User: The target is a glutaredoxin, a small redox protein, from Myxococcales.

Target sequence: MSASIVVYRTRFCPYCIRANFLLKGKGVPFEEIDVSGDLERRAWLREATGQHTVPQIFINDRSIGGYSELSALDRSGQLDRLLAEEPQR

Starting nanobody (VHH) sequence: QVQLVESGGGMVQPGGSLRLSCAASGFTFSYYSMSWVRRAPGKGPEWVSTISFNGNRISYAESVEGRFTISRDNAKNTLYLQMNSLKPEDTALYYCAKNNGSLPPYERGYWGQGTQVTVSS

Here is the predicted structure of the unmutated complex.
Amino acid sequence: MSASIVVYRTRFCPYCIRANFLLKGKGVPFEEIDVSGDLERRAWLREATGQHTVPQIFINDRSIGGYSELSALDRSGQLDRLLAEEPQR
Amino acid sequence: QVQLVESGGGMVQPGGSLRLSCAASGFTFSYYSMSWVRRAPGKGPEWVSTISFNGNRISYAESVEGRFTISRDNAKNTLYLQMNSLKPEDTALYYCAKNNGSLPPYERGYWGQGTQVTVSS
Repeated sequence: MSASIVVYRTRFCPYCIRANFLLKGKGVPFEEIDVSGDLERRAWLREATGQHTVPQIFINDRSIGGYSELSALDRSGQLDRLLAEEPQR
Repeated sequence: QVQLVESGGGMVQPGGSLRLSCAASGFTFSYYSMSWVRRAPGKGPEWVSTISFNGNRISYAESVEGRFTISRDNAKNTLYLQMNSLKPEDTALYYCAKNNGSLPPYERGYWGQGTQVTVSS
């Protein structure tokens, strides 16, 4: 089974686009959820992550953070390991 | 199974301080962001603060910012809330919550039993 990947994003979001390209480059499936104009879901994201910005990326239910955090995991090789793990629920 | 046990509550005068702790077990603590949520008497849950899995991202509700400090010790599987300059409106049952990426957050089964904080003269 592949990793479970969910990206919360908005329209017109440059870092969301960069996150999309990074994940596509890994060749793994992922879900994007558009929260543009959805004030309730955006508030829930802040409560769940400690951050009010997008993108917010979850892999195997772990809050990775935004593009900066995703990119750092990729540069260190840790992202490939995380993507190879099965969900631990 | 997820277990979260809060402690450190008590009675304190306005302006006082308390430090809450939450002992976590049954999951890999360092994988998840964690939150403090409180319930005042007769009211629904109110988000207080969240800290990311590695501690690098922190957010607070406006009503507590500048007075409360969330922290975590991943080696001890423990979440903390330092509460300073306490006010009567901070009186509530305080819960530790594990976040799992589902919205809405804090779904049933991901909270502790709570620890009571009472701020009164």

Which site is under study?

Model: It spans a helical stretch of the target around W44 to T49, strand residues including V6, Y8, E31, F58 and R62 to G65, and loop residues such as D61, Q88 and R89. Numbering is sequential along each chain, with no antibody scheme. Every structure and outcome here is computed, and none is measured.

User: What do Y32H and S33D in the nanobody's CDR1 do, together with F53W in CDR2?

Model: This candidate comes out ahead in the prediction and becomes the parent, the design that further changes build on. The start has no reliable pose. Now binder D33 and W53 hydrogen-bond to the backbone of target S63, W53 rests against target R62, and H32 grazes target Q88. Tryptophan's broad ring is a plausible partner for arginine, but the three changes share the credit.

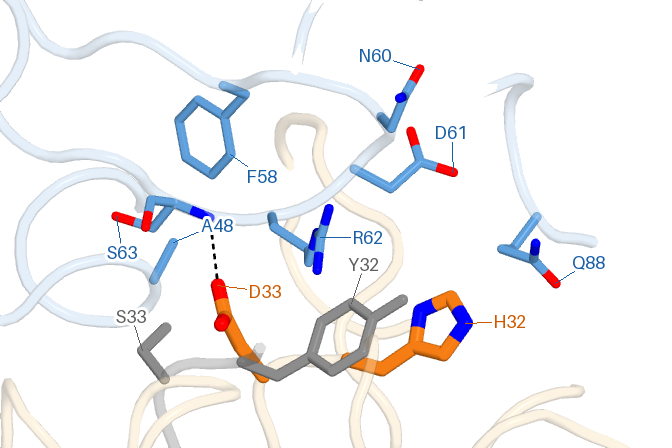
Y32H and S33D near target R62, S63 and Q88, with old side chains gray, new ones orange and target residues blue. Here and below, any dashes link polar atoms that lie close in one sampled model; only those that persist from model to model count as bonds in the text.

User: What about F27P in CDR1, with G101S and S102R in CDR3?

Model: Predicted affinity rises, making this the new parent. Where glycine only brushed the surface, binder S101 nestles against target V6, F58 and D61, hydrogen-bonding through its backbone to Y8 and D61 and through its hydroxyl to D61. Binder R102 trades a faint touch on target Y8 for a salt bridge with E31, while P27 makes no lasting contact. Binder N100 also gains contact with target D61. These gains seem to outweigh binder L103's lost packing against target Y8, R41 and W44.

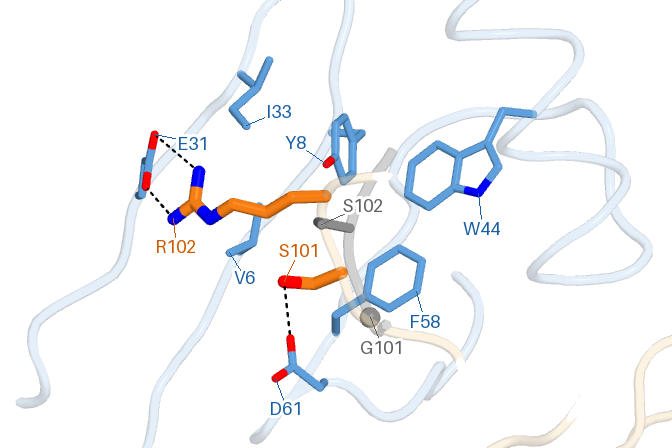
G101S and S102R beside target V6, Y8, E31, F58 and D61.

User: And R57G in CDR2, with S101R and L103Y in CDR3?

Model: The candidate falls far behind in the prediction, with no dependable pose. In the parent, binder R57 hydrogen-bonds to the backbone of target T49, and L103 only skims target W44. Losing that bond or crowding position 101 could be responsible.

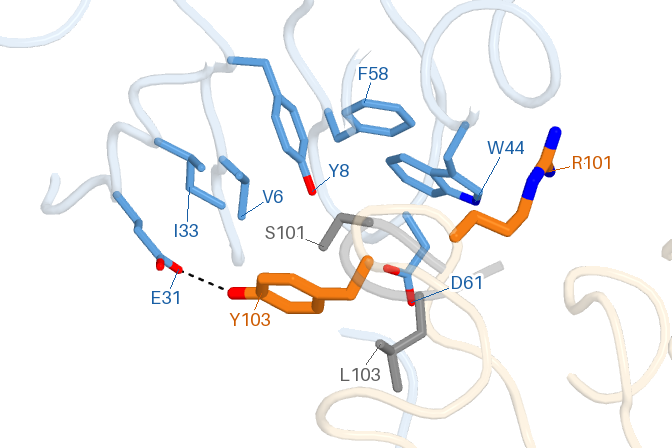
S101R and L103Y with target V6, Y8, W44, F58 and D61.

User: How does Y31D in CDR1 fare alongside S101A and Y106S in CDR3?

Model: The set is predicted to weaken binding. Binder A101 keeps serine's packing and backbone bonds but has no hydroxyl for target D61. The shorter S106 loses tyrosine's hydrogen bond to target E47. Binder D31 still lies against target Q88, though T28 and H32 lose their bonds to the backbone of target R89. Binder E107 also ends up near the like-charged target E40, so several causes are possible.

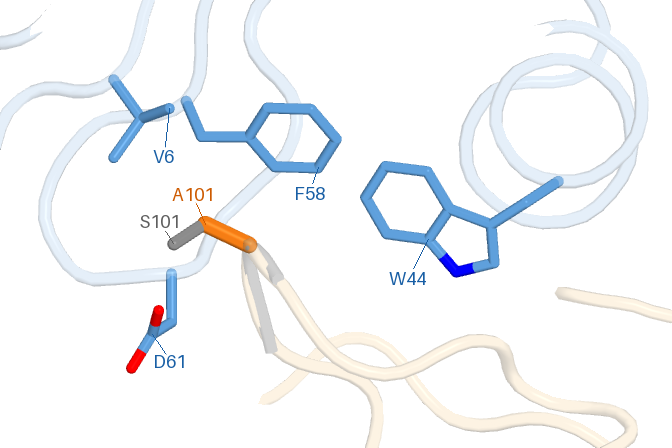
S101A among target V6, W44, F58 and D61.

User: What happens with S59E in CDR2, plus N99L and N100H in CDR3?

Model: Predicted affinity falls sharply, and the nanobody has no clear placement. The parent's S59 hydrogen-bonds to the backbone of target E47, its N100 sits against target D61, and its N99 makes only slight contact. Glutamate near the acidic E47 may be repelled, though that change is not isolated.

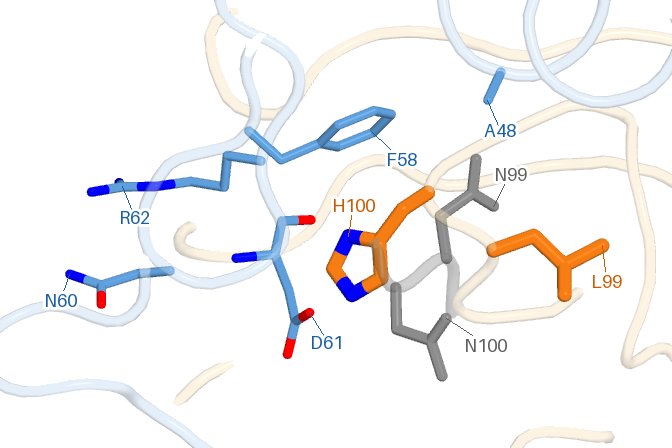
N99L and N100H overlaid on the parent's pose, near target A48, F58 and D61.

User: Suppose T50K in CDR2 is combined with K98Q and S101W in CDR3.

Model: That comes out far behind in the prediction, without a convincing pose. Binder T50 and S101 are small residues that hydrogen-bond to the target's E47 backbone and to D61, respectively, so lysine and tryptophan may not fit. The parent's K98 hardly reaches target R89.

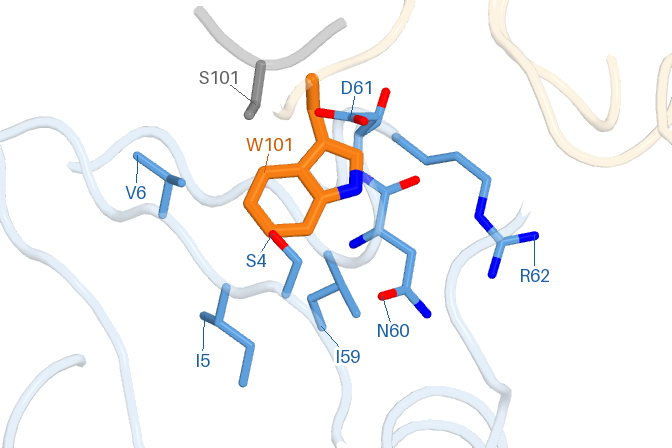
S101W overlaid on the parent's pose, near target V6, N60 and D61.

User: What of S52N in CDR2, with S101G and R102T?

Model: Binding is predicted to weaken greatly. Binder G101 retains only glancing contacts, and T102 cannot form the salt bridge with target E31. Binder N52 just reaches target S63, where serine had no stable contact. The CDR3 losses are the likelier explanation.

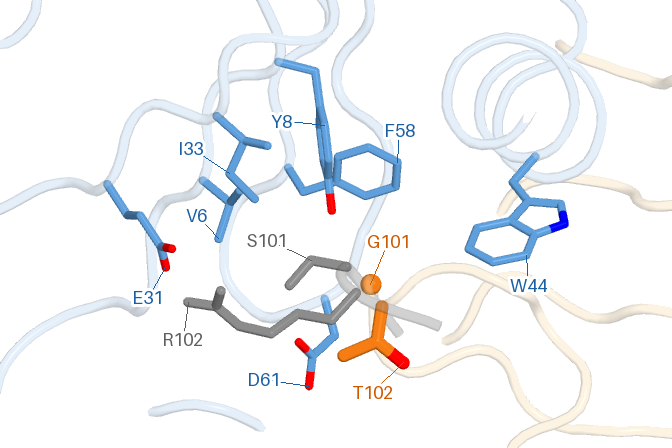
S101G and R102T near target Y8, E31, F58 and D61.

User: And D33L, S101P and L103T?

Model: The prediction puts them far behind, with no settled pose. Leucine cannot make binder D33's hydrogen bond to the backbone of target S63, and proline lacks both the hydroxyl and the backbone NH of S101. Either could matter, whereas L103 has little contact to lose.

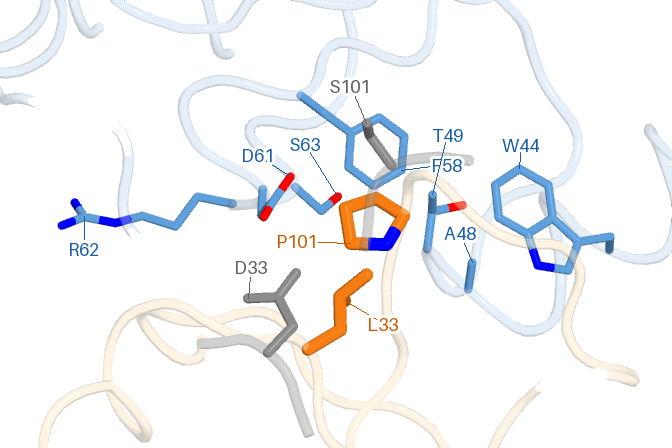
D33L and S101P with target F58, D61, R62 and S63.

User: What does P104G in CDR3 do alone?

Model: It lowers predicted affinity. Proline lies against target W44, while glycine merely brushes W44 and A48. Binder S59 loses its bond to the backbone of target E47, although framework W47 gains one there and the backbone of L103 bonds to target W44. Proline probably supplies both nonpolar surface and loop rigidity.

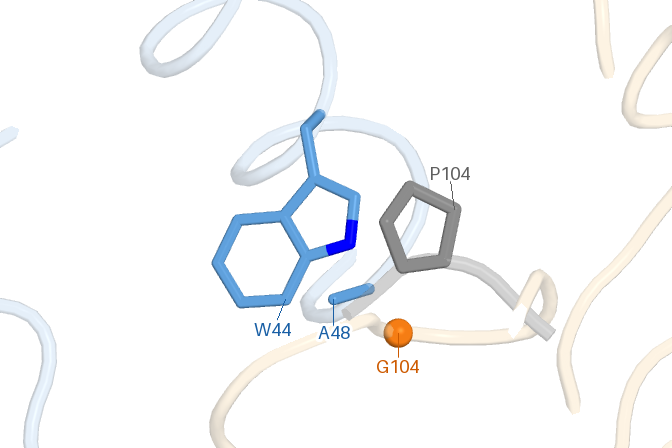
P104G beside target W44 and A48.

User: How about T50S?

Model: It comes out behind in the prediction. Serine keeps the hydrogen bond to the backbone of target E47, but binder Y106 loses its own bond to that glutamate. Threonine's methyl group may help hold this patch in shape.

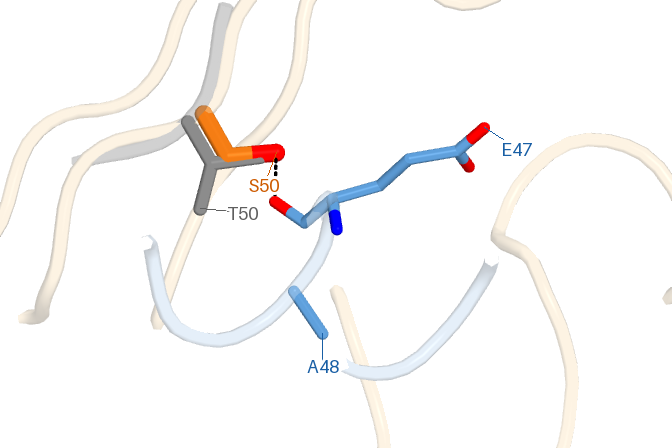
T50S next to target E47 and A48.

User: And T50R with R102Y and L103M?

Model: Predicted affinity drops steeply, and no trustworthy pose emerges. Tyrosine lacks the charge that pairs binder R102 with target E31, and arginine may be too long for position 50. Methionine's part cannot be separated out.

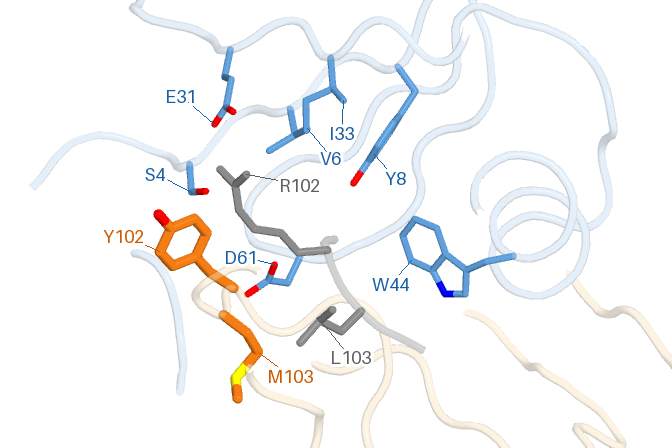
R102Y and L103M overlaid on the parent's pose, near target Y8, E31 and W44.

User: What does S101G do by itself?

Model: This reversion is predicted to weaken binding. Serine's packing and hydrogen bonds give way to faint contact with target F58 and D61. Binder H32 and S59 lose hydrogen bonds and N100 loses its packing, despite new contacts from binder W47 and S59 around the target helix. As a single change, it shows that the prediction prefers serine to glycine here.

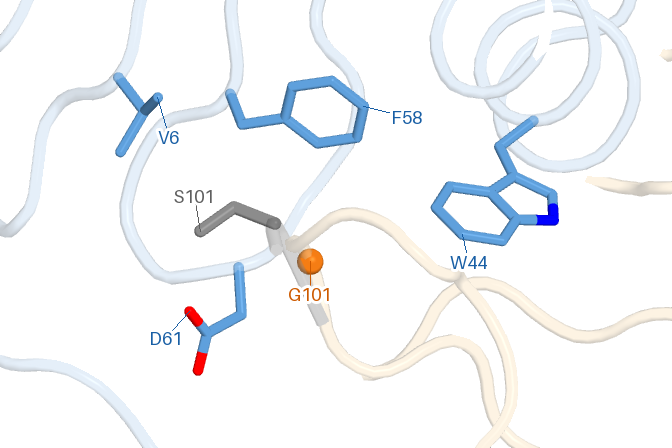
S101G among target V6, W44, F58 and D61.

User: What follows from R57E, S101P and P104S?

Model: The candidate lands far behind in the prediction, its placement uncertain. All three replace binder residues that engage the target: R57 at T49, S101 around D61 and P104 at W44. The charge reversal and an altered CDR3 backbone may both contribute.

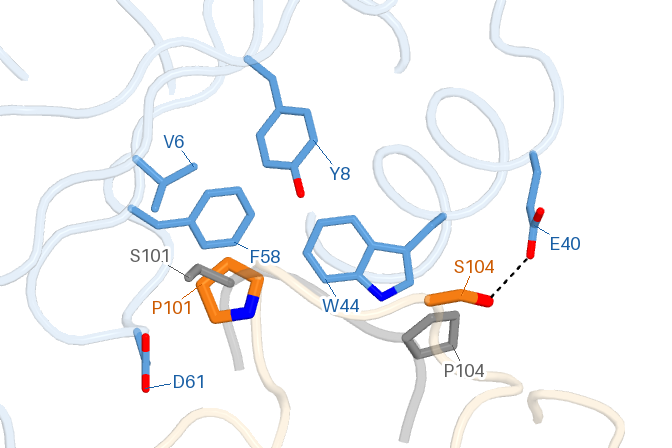
S101P and P104S with target V6, Y8, W44, F58 and D61.

User: And W53G alone?

Model: Predicted affinity falls a long way, and a reliable pose is lost. In the parent, binder W53 covers target R62 and I64. Glycine has no side chain to do that, which suggests the ring anchors CDR2 to this strand.

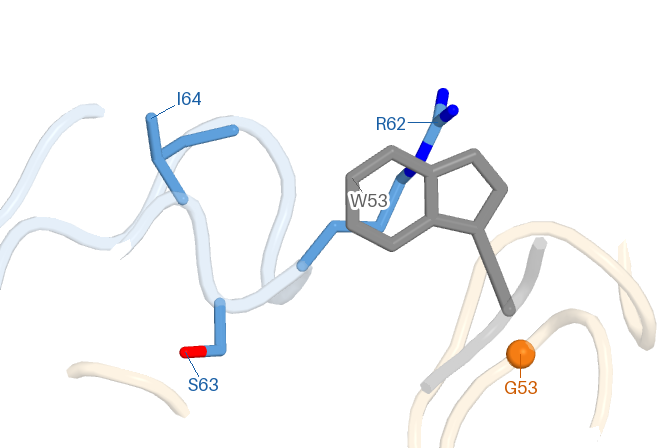
W53G beside target R62, S63 and I64.

User: How do H32Q, S101K and R102H fare?

Model: They are predicted to weaken binding severely, leaving no credible pose. The parent's H32 touches target Q88 and R89 and bonds to the R89 backbone. Glutamine may disturb that, lysine may crowd position 101, and a mostly neutral histidine is a poor salt-bridge partner for target E31.

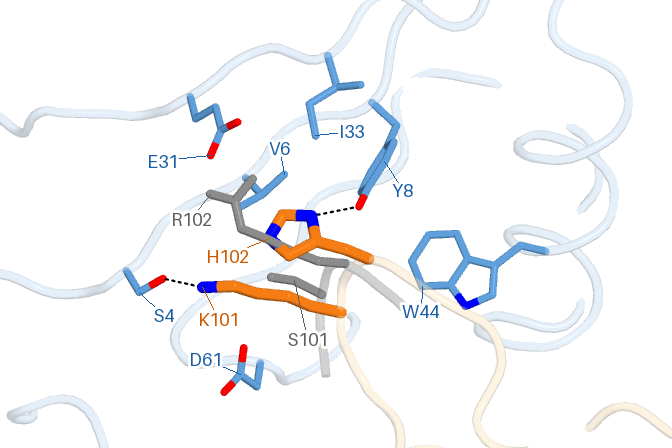
S101K and R102H near target V6, Y8, E31 and D61.

User: What about L103V?

Model: It comes out ahead in the prediction and is carried forward. Leucine and valine both only graze target W44, so the contacts do not explain the gain.

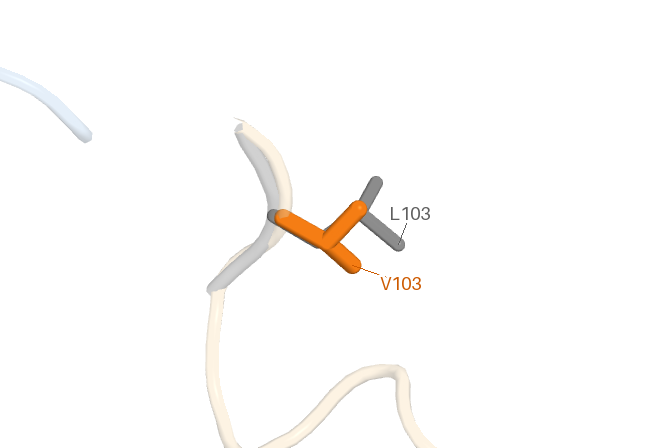
L103V, with no target residue near enough to be drawn.

User: Which design is best overall?

Model: The one carrying F27P, Y32H, S33D, F53W, G101S, S102R and L103V. It comes out far ahead of the start in the prediction, with a confidently modelled interface.

Final sequence: QVQLVESGGGMVQPGGSLRLSCAASGPTFSYHDMSWVRRAPGKGPEWVSTISWNGNRISYAESVEGRFTISRDNAKNTLYLQMNSLKPEDTALYYCAKNNSRVPPYERGYWGQGTQVTVSS

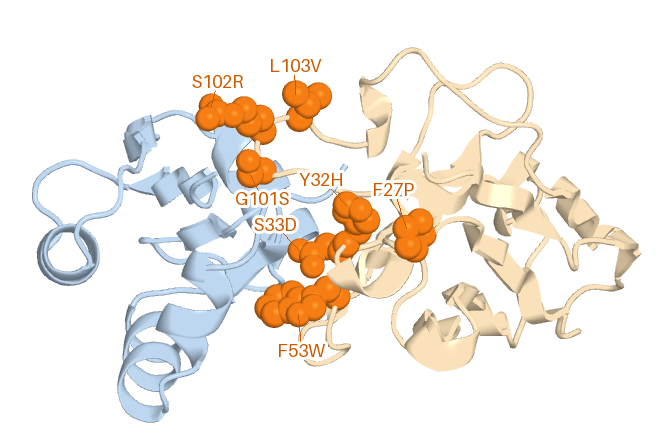
The final complex, with the target pale blue, the binder pale orange and side chains that differ from the start as orange spheres.

User: So what does this target want from a binder?

Model: Along the target's strands, the predictions favor a large aromatic at binder position 53, over R62 and I64, and a small hydrogen-bonding serine at 101, against V6, F58 and D61. At the helix, they favor threonine at binder position 50 by target E47 and proline at 104 on target W44. Single changes support all four, as well as valine over leucine at 103.

Other preferences rest on contacts and combined changes: aspartate at binder position 33 for the target's S63 backbone, and a positive charge at 102 for target E31. Binder R57, S59 and Y106 add hydrogen bonds at target T49 and E47, while binder T28, Y31, H32 and K98 hold the target's Q88 and R89 tail.

The predictions argue against glycine at binder positions 53, 101 and 104. Bulky residues or proline at 101, long basic residues at 50, and replacing R57 or R102 also look unfavorable, though these appear only alongside other changes.